Researcher: The target is a plasmid stabilization protein from unclassified Chloroflexota.

Target sequence: MSGGRYRVELAPAAQRQLRKLPPGVAAGLRGPILALALEPRPPGATKLETSDFWRIRIGDIRVIYAIDDADAIVIVLRVARRSESTYRRVP

Starting minibinder: NFWDLYKEMKKSKLFKEIFNDLKKVKNEKDAKKKFKETYKELKKTFPSSLLALIFFIALLEEYFGDDEFFDDEE

Predicted complex (target, then binder):
Amino acid sequence: MSGGRYRVELAPAAQRQLRKLPPGVAAGLRGPILALALEPRPPGATKLETSDFWRIRIGDIRVIYAIDDADAIVIVLRVARRSESTYRRVP
Amino acid sequence: NFWDLYKEMKKSKLFKEIFNDLKKVKNEKDAKKKFKETYKELKKTFPSSLLALIFFIALLEEYFGDDEFFDDEE
Repeated sequence: MSGGRYRVELAPAAQRQLRKLPPGVAAGLRGPILALALEPRPPGATKLETSDFWRIRIGDIRVIYAIDDADAIVIVLRVARRSESTYRRVP
Repeated sequence: NFWDLYKEMKKSKLFKEIFNDLKKVKNEKDAKKKFKETYKELKKTFPSSLLALIFFIALLEEYFGDDEFFDDEE
């Protein structure tokens, strides 16, 4: 079965972003992020244009991560609210 | 370990050369395109996909920091 466990690592930006989130929000993300170790392509995961990169949404938060099947590793790159870049521009 | 390799890659001559080339790009759209092209080349250059991925993540972190590379998220 393709069910070997993946190791989940957090890139520096993802670690910083988790620390900036309200503690209750950050706590709510831990379960879904750790679940990627068992199923790196869960229902609702979106494959991004850049190969090997994926996105899941957990409420208002998007999680950007990469999958390397050969070494069974998931690297989380971003953990942020999806509207932040749009918000910076006010017409 | 994994993040020790990340740190060593950032000190390498190859990293500095590639990063300096990326910095020559004047606008965000062209930079993102150049990053995607660079990742394809890294996958051909490194002996493993994980090494290429770590190297690419190091480039993204150095160039964008907390800024968004993946802006097609809507």

Modeller: None of these binders has been made or assayed, so all structures and binding effects are predictions.

Researcher: What does K43->Q + E61->L do? Binder K43 bonds to target S51 and D52, while E61, in helix 4, rests on target P12 and A13 and pairs with R16.

Modeller: It is expected to reduce affinity sharply. Neither new residue keeps a steady contact, and the binder shifts. Losing two salt bridges together may be the cause.

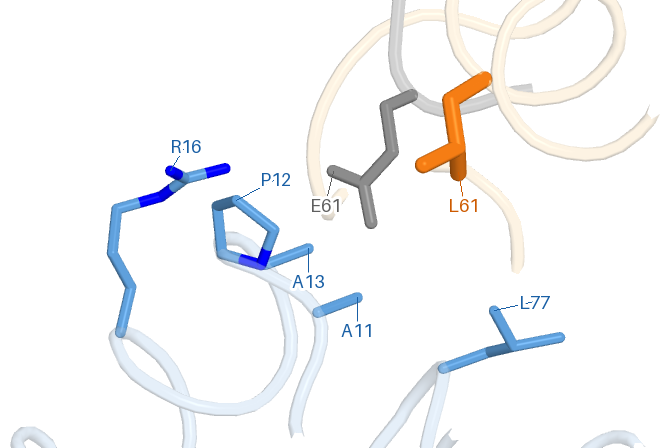
E61->L near target P12, A13 and R16, with the old side chain gray, the new one orange and target residues blue. In every panel, a dashed line is a polar contact in that particular model; a bond that most other predictions lack is treated as absent in the text.

Researcher: And K43->Y + E74->Y? Besides K43, this replaces the tail glutamate that pairs with target R82.

Modeller: Predicted affinity is about unchanged. Y43 hydrogen-bonds to target D52, while Y74 only grazes R57 and R82. Neither original salt bridge seems essential.

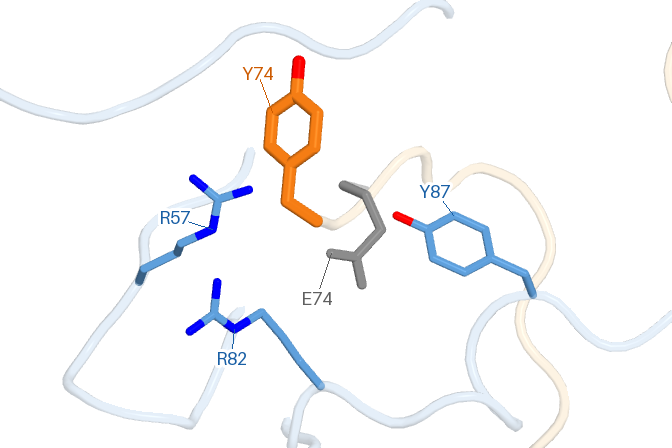
E74->Y beside target R57, R82 and Y87.

Researcher: What about F56->I + F70->L? Binder F56 lies against target T50 and F53, and F70 against L48, F53, I64 and L77.

Modeller: The variant matches the template, our best design so far, in silico. I56 hardly reaches target F53, but L70 still covers F53 and I64. Smaller hydrophobic residues appear adequate, perhaps helped by a new salt bridge from binder D71 to target R55.

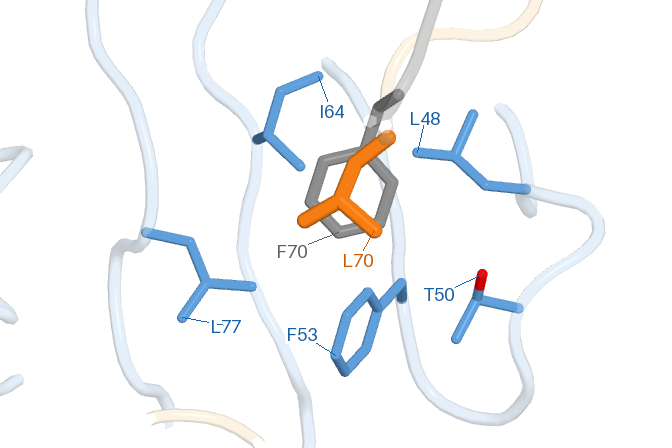
F70->L among target L48, F53, I64 and L77.

Researcher: Next is L53->A. This helix 4 leucine nestles against target F53, A66 and I75.

Modeller: That edit alone underperforms badly in silico. Alanine reaches only target F53, and binder hydrogen bonds to S51 and D68 disappear. A methyl group is probably too small to fill this hydrophobic patch.

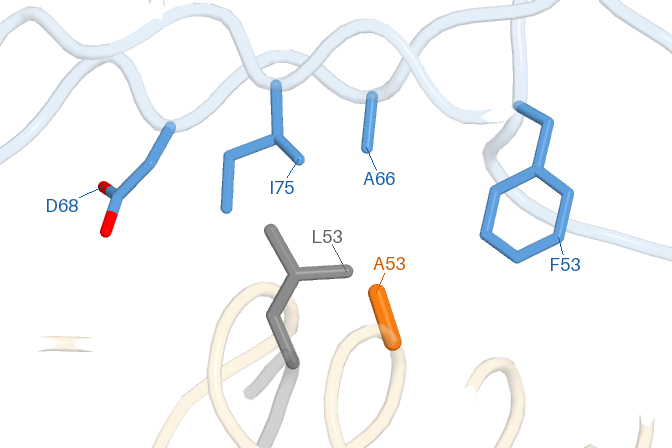
L53->A facing target F53, A66 and I75.

Researcher: How does L50->Y + D66->E fare? Binder L50 touches target D68, D71 and I73, and D66 pairs with R16 and K20.

Modeller: No real change in affinity is expected. Y50 retains the backbone bond to target D68, lies on I73 and I75, and hydrogen-bonds to E9 as binder W3 lets go of it. E66 keeps both salt bridges, so either acid seems suitable.

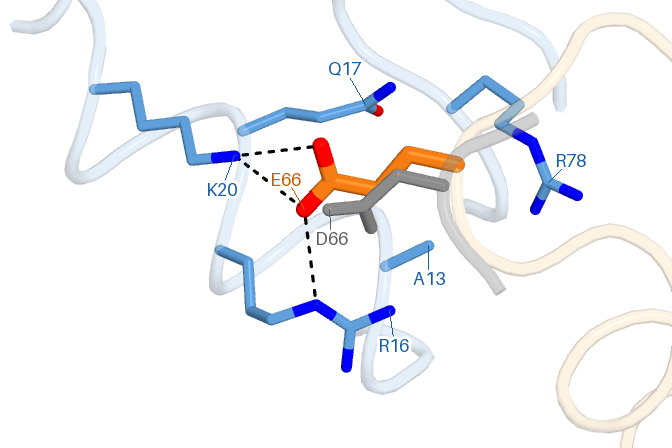
D66->E near target R16, Q17 and K20.

Researcher: And S49->Y, at the binder serine that hydrogen-bonds to target D68?

Modeller: It performs like the template in silico. The ring leans on target D68 instead, plausibly an even exchange of a hydrogen bond for packing.

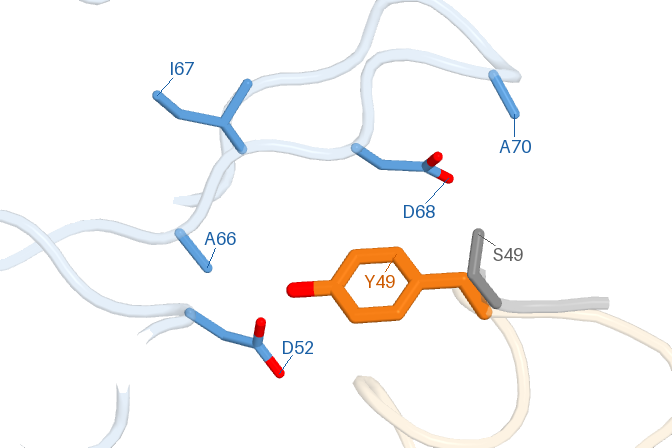
S49->Y beside target D52 and D68.

Researcher: What about S49->Y + E73->Y? Binder E73 makes a backbone hydrogen bond with target R55.

Modeller: Expected affinity stays level. Y49 again rests on target D68, and Y73 finds no lasting partner, suggesting the R55 bond contributes little.

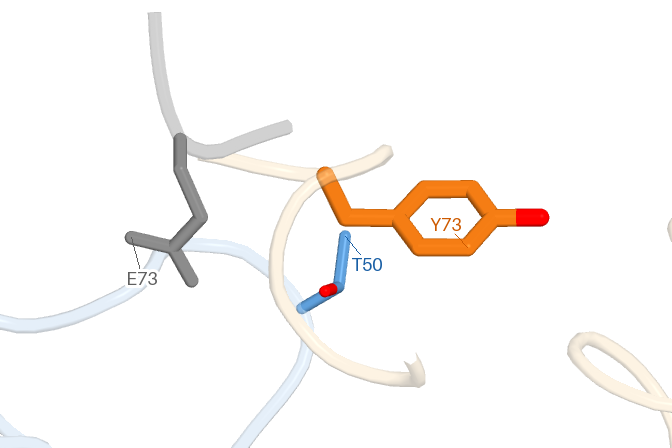
E73->Y near target T50, with the old binder laid onto the new pose.

Researcher: Then L60->P + G65->A? Binder L60, in helix 4, brushes target L77, and G65, just past the helix, has a backbone bond to R78.

Modeller: A large reduction in affinity is expected. No reliable binding arrangement emerges, so contacts cannot explain it. Proline may break the helix, or alanine may hinder a turn that glycine allows.

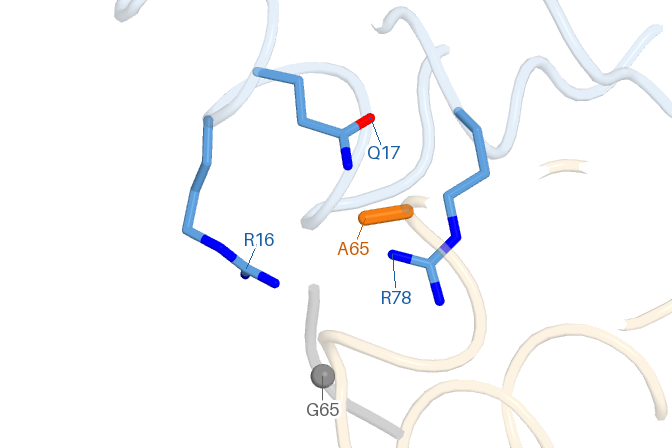
G65->A near target R16, Q17 and R78, with the variant laid onto the earlier design's pose.

Researcher: What does E61->L + E68->A give? Binder E61 meets target P12, A13 and R16, and E68 forms a salt bridge with R62.

Modeller: It underperforms in silico. Neither replacement holds onto the target, and the binder moves. Both variants with L61 shift and suffer, which casts suspicion on leucine without isolating it.

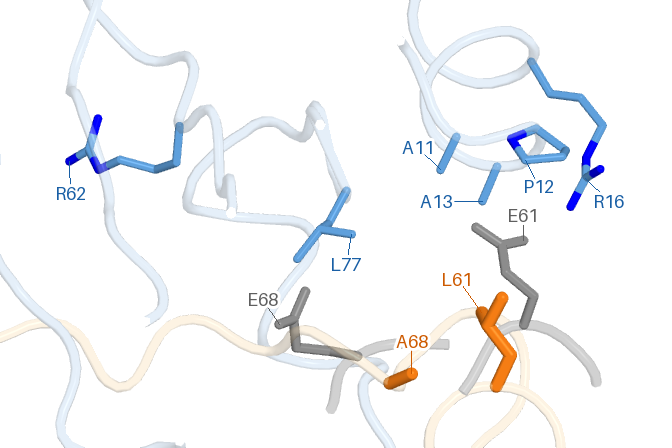
E61->L + E68->A near target P12, A13, R16 and R62.

Researcher: And F2->W + E74->H? Binder F2, in helix 1, covers target I73 and I75, and E74 pairs with R82.

Modeller: In silico, the two designs are comparable. W2 keeps both isoleucine contacts and adds target E9, so a larger ring apparently fits. H74 has no stable partner, again suggesting the R82 salt bridge is dispensable.

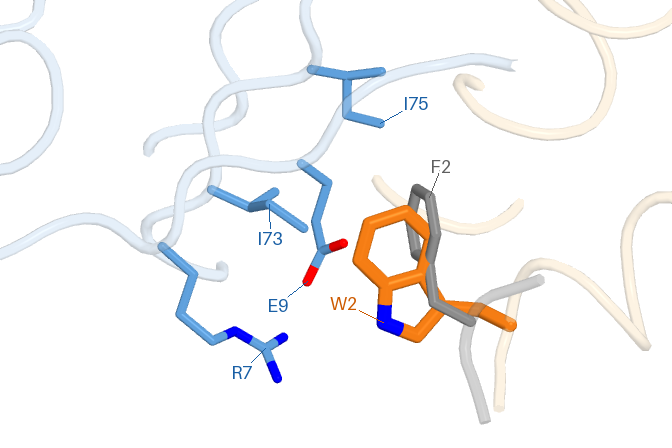
F2->W against target E9, I73 and I75.

Researcher: What about L53->A + E68->K, changing the binder leucine on target F53, A66 and I75 and the glutamate at R62?

Modeller: This is expected to reduce affinity greatly. A53 only skims target F53 and A66, and K68 makes no steady contact. The alanine edit does similar damage alone, so the charge reversal cannot be judged.

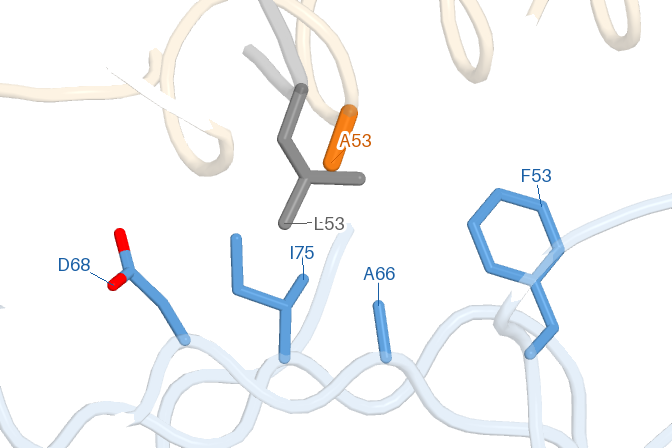
L53->A with target F53, A66, D68 and I75.

Researcher: How about E61->I + E68->A? These again replace the binder's partners for target R16 and R62.

Modeller: The variant holds level in silico. The binder shifts, I61 has no lasting contact, and A68 grazes target V90. New contacts from binder F64 to target R89 and from D67 to R78 may compensate. E61 thus looks replaceable, though the contacts don't settle why isoleucine fares better than leucine.

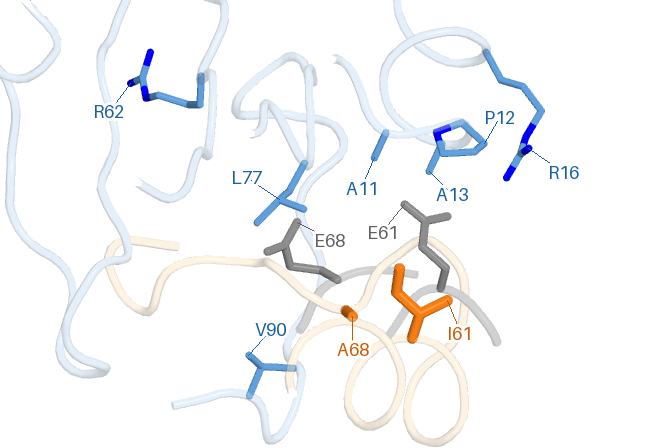
E61->I + E68->A near target P12, R16, R62 and V90.

Researcher: Next is F69->Y + D71->P, in the tail. Binder F69 brushes target T50, and D71 has no steady partner.

Modeller: It outperforms in silico and becomes the template. Y69 just reaches target R78 and P71 has no steady contact, so direct contacts explain little. Binder E68 trades its salt bridge with target R62 for a backbone bond, and D72 meets target E49. Proline may stiffen the tail helpfully, but neither edit is isolated.

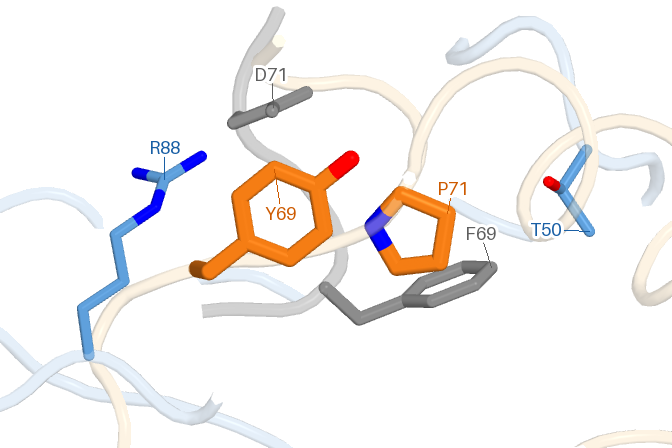
F69->Y + D71->P near target T50 and R88.

Researcher: And K23->W + S49->Y? Binder K23, in helix 2, has no steady target contact, and S49 bonds to target D68.

Modeller: The pair is expected to enhance affinity, and both edits carry forward. W23 lies on target R89 and V90 and makes a backbone bond to R89, while Y49 spans D52 and D68. Binder V25 and A31 also engage target R89 and Y87. Gripping the target's C-terminal loop may explain the gain, since S49->Y alone is neutral on the starting template.

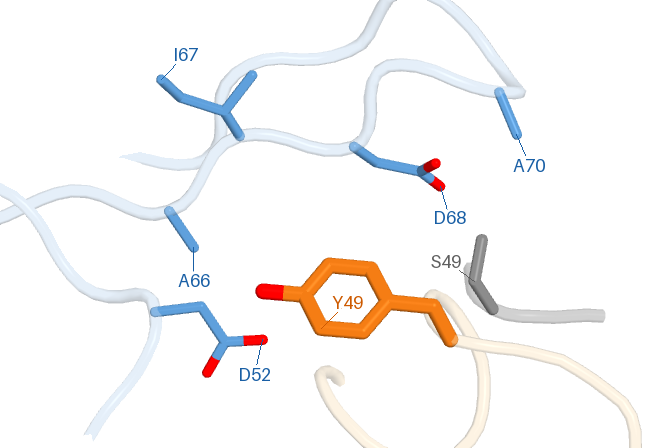
S49->Y with target D52, A66 and D68.

Researcher: What does E68->G do? Binder E68 now holds target R62 through a backbone bond.

Modeller: It outperforms the template in silico and is kept. G68 makes backbone bonds to both target R62 and R78, and binder Y69 settles on target S85. Glycine's flexibility and lack of a side chain probably let the tail fit closer.

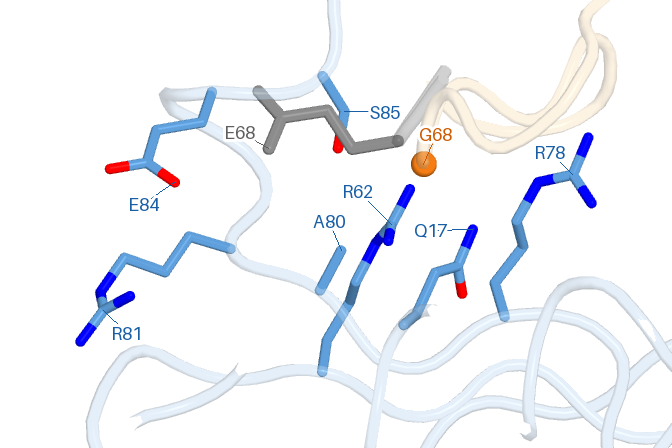
E68->G near target R62, R78 and S85.

Researcher: Then Y6->W + Y49->W? Binder Y6 rests on target P12, and Y49 on D52 and D68.

Modeller: The variant underperforms by a wide margin in silico. W6 stays on target P12, while W49 leaves D52 and lies on A66, I67 and D68. Binder L53 loses target A66, and Y39 loses F53. The bigger ring at 49 may crowd the hydrophobic patch, though W6 could also contribute.

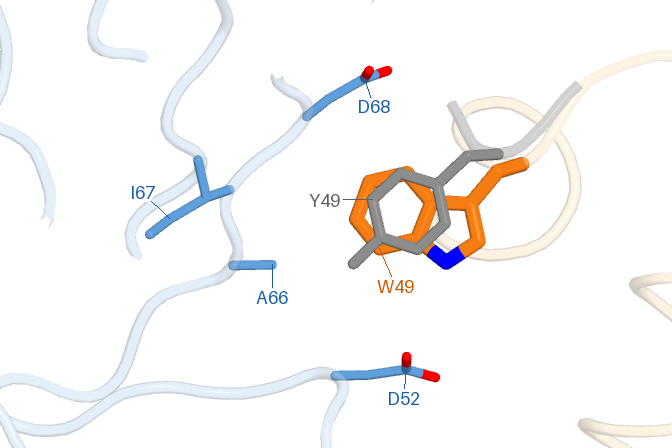
Y49->W beside target D52, A66, I67 and D68.

Researcher: And F2->I + F64->V? Binder F2 now contacts target R7, E9 and I73, and F64 sits against Y87.

Modeller: Together they are expected to reduce affinity. I2 keeps only target E9, and V64 leaves Y87, merely skimming R78 and R88. These branched side chains probably cover too little surface, though the blame cannot be divided.

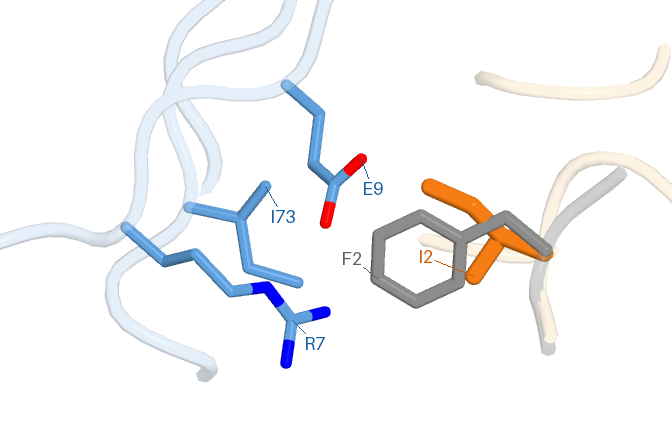
F2->I near target R7, E9 and I73.

Researcher: Which design comes out best?

Modeller: The one carrying K23->W + S49->Y + E68->G + F69->Y + D71->P. It far outperforms the start in silico, with a confidently predicted interface.

Final sequence: NFWDLYKEMKKSKLFKEIFNDLWKVKNEKDAKKKFKETYKELKKTFPSYLLALIFFIALLEEYFGDDGYFPDEE

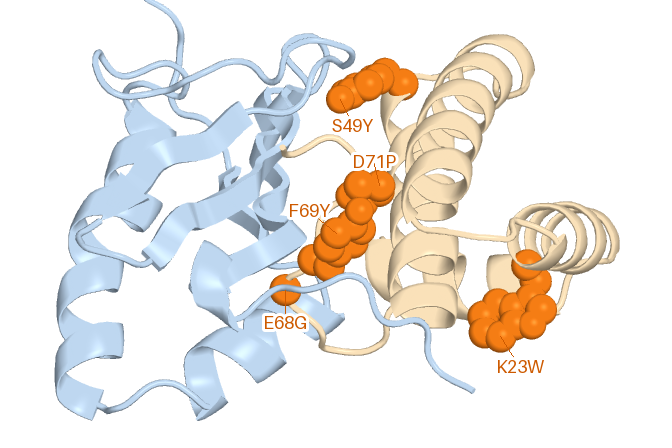
The final complex, with the target pale blue, the binder pale orange and the side chains that differ from the start as orange spheres.

Researcher: What does this target want from a binder?

Modeller: The predictions favor hydrophobic cover for target F53, A66, I75 and L77, supplied by binder L53, F56, I57 and F70. Leucine at 53 has the clearest support, while 56 and 70 tolerate somewhat smaller residues. Around that center, the favored design places aromatics: F2 near target I73, Y49 on D52 and D68, and W23, Y63 and F64 on the Y87 to V90 loop.

The tail does best with glycine at 68, backbone-bonded to target R62 and R78, alongside Y69 and P71. Either acid at binder 66 suits target R16 and K20, while several other salt bridges appear expendable.

The predictions argue against alanine at binder 53 and, less firmly, leucine at 61. They also disfavor, as pairs, proline at 60 with alanine at 65, tryptophans at 6 and 49, and smaller branched residues at 2 and 64.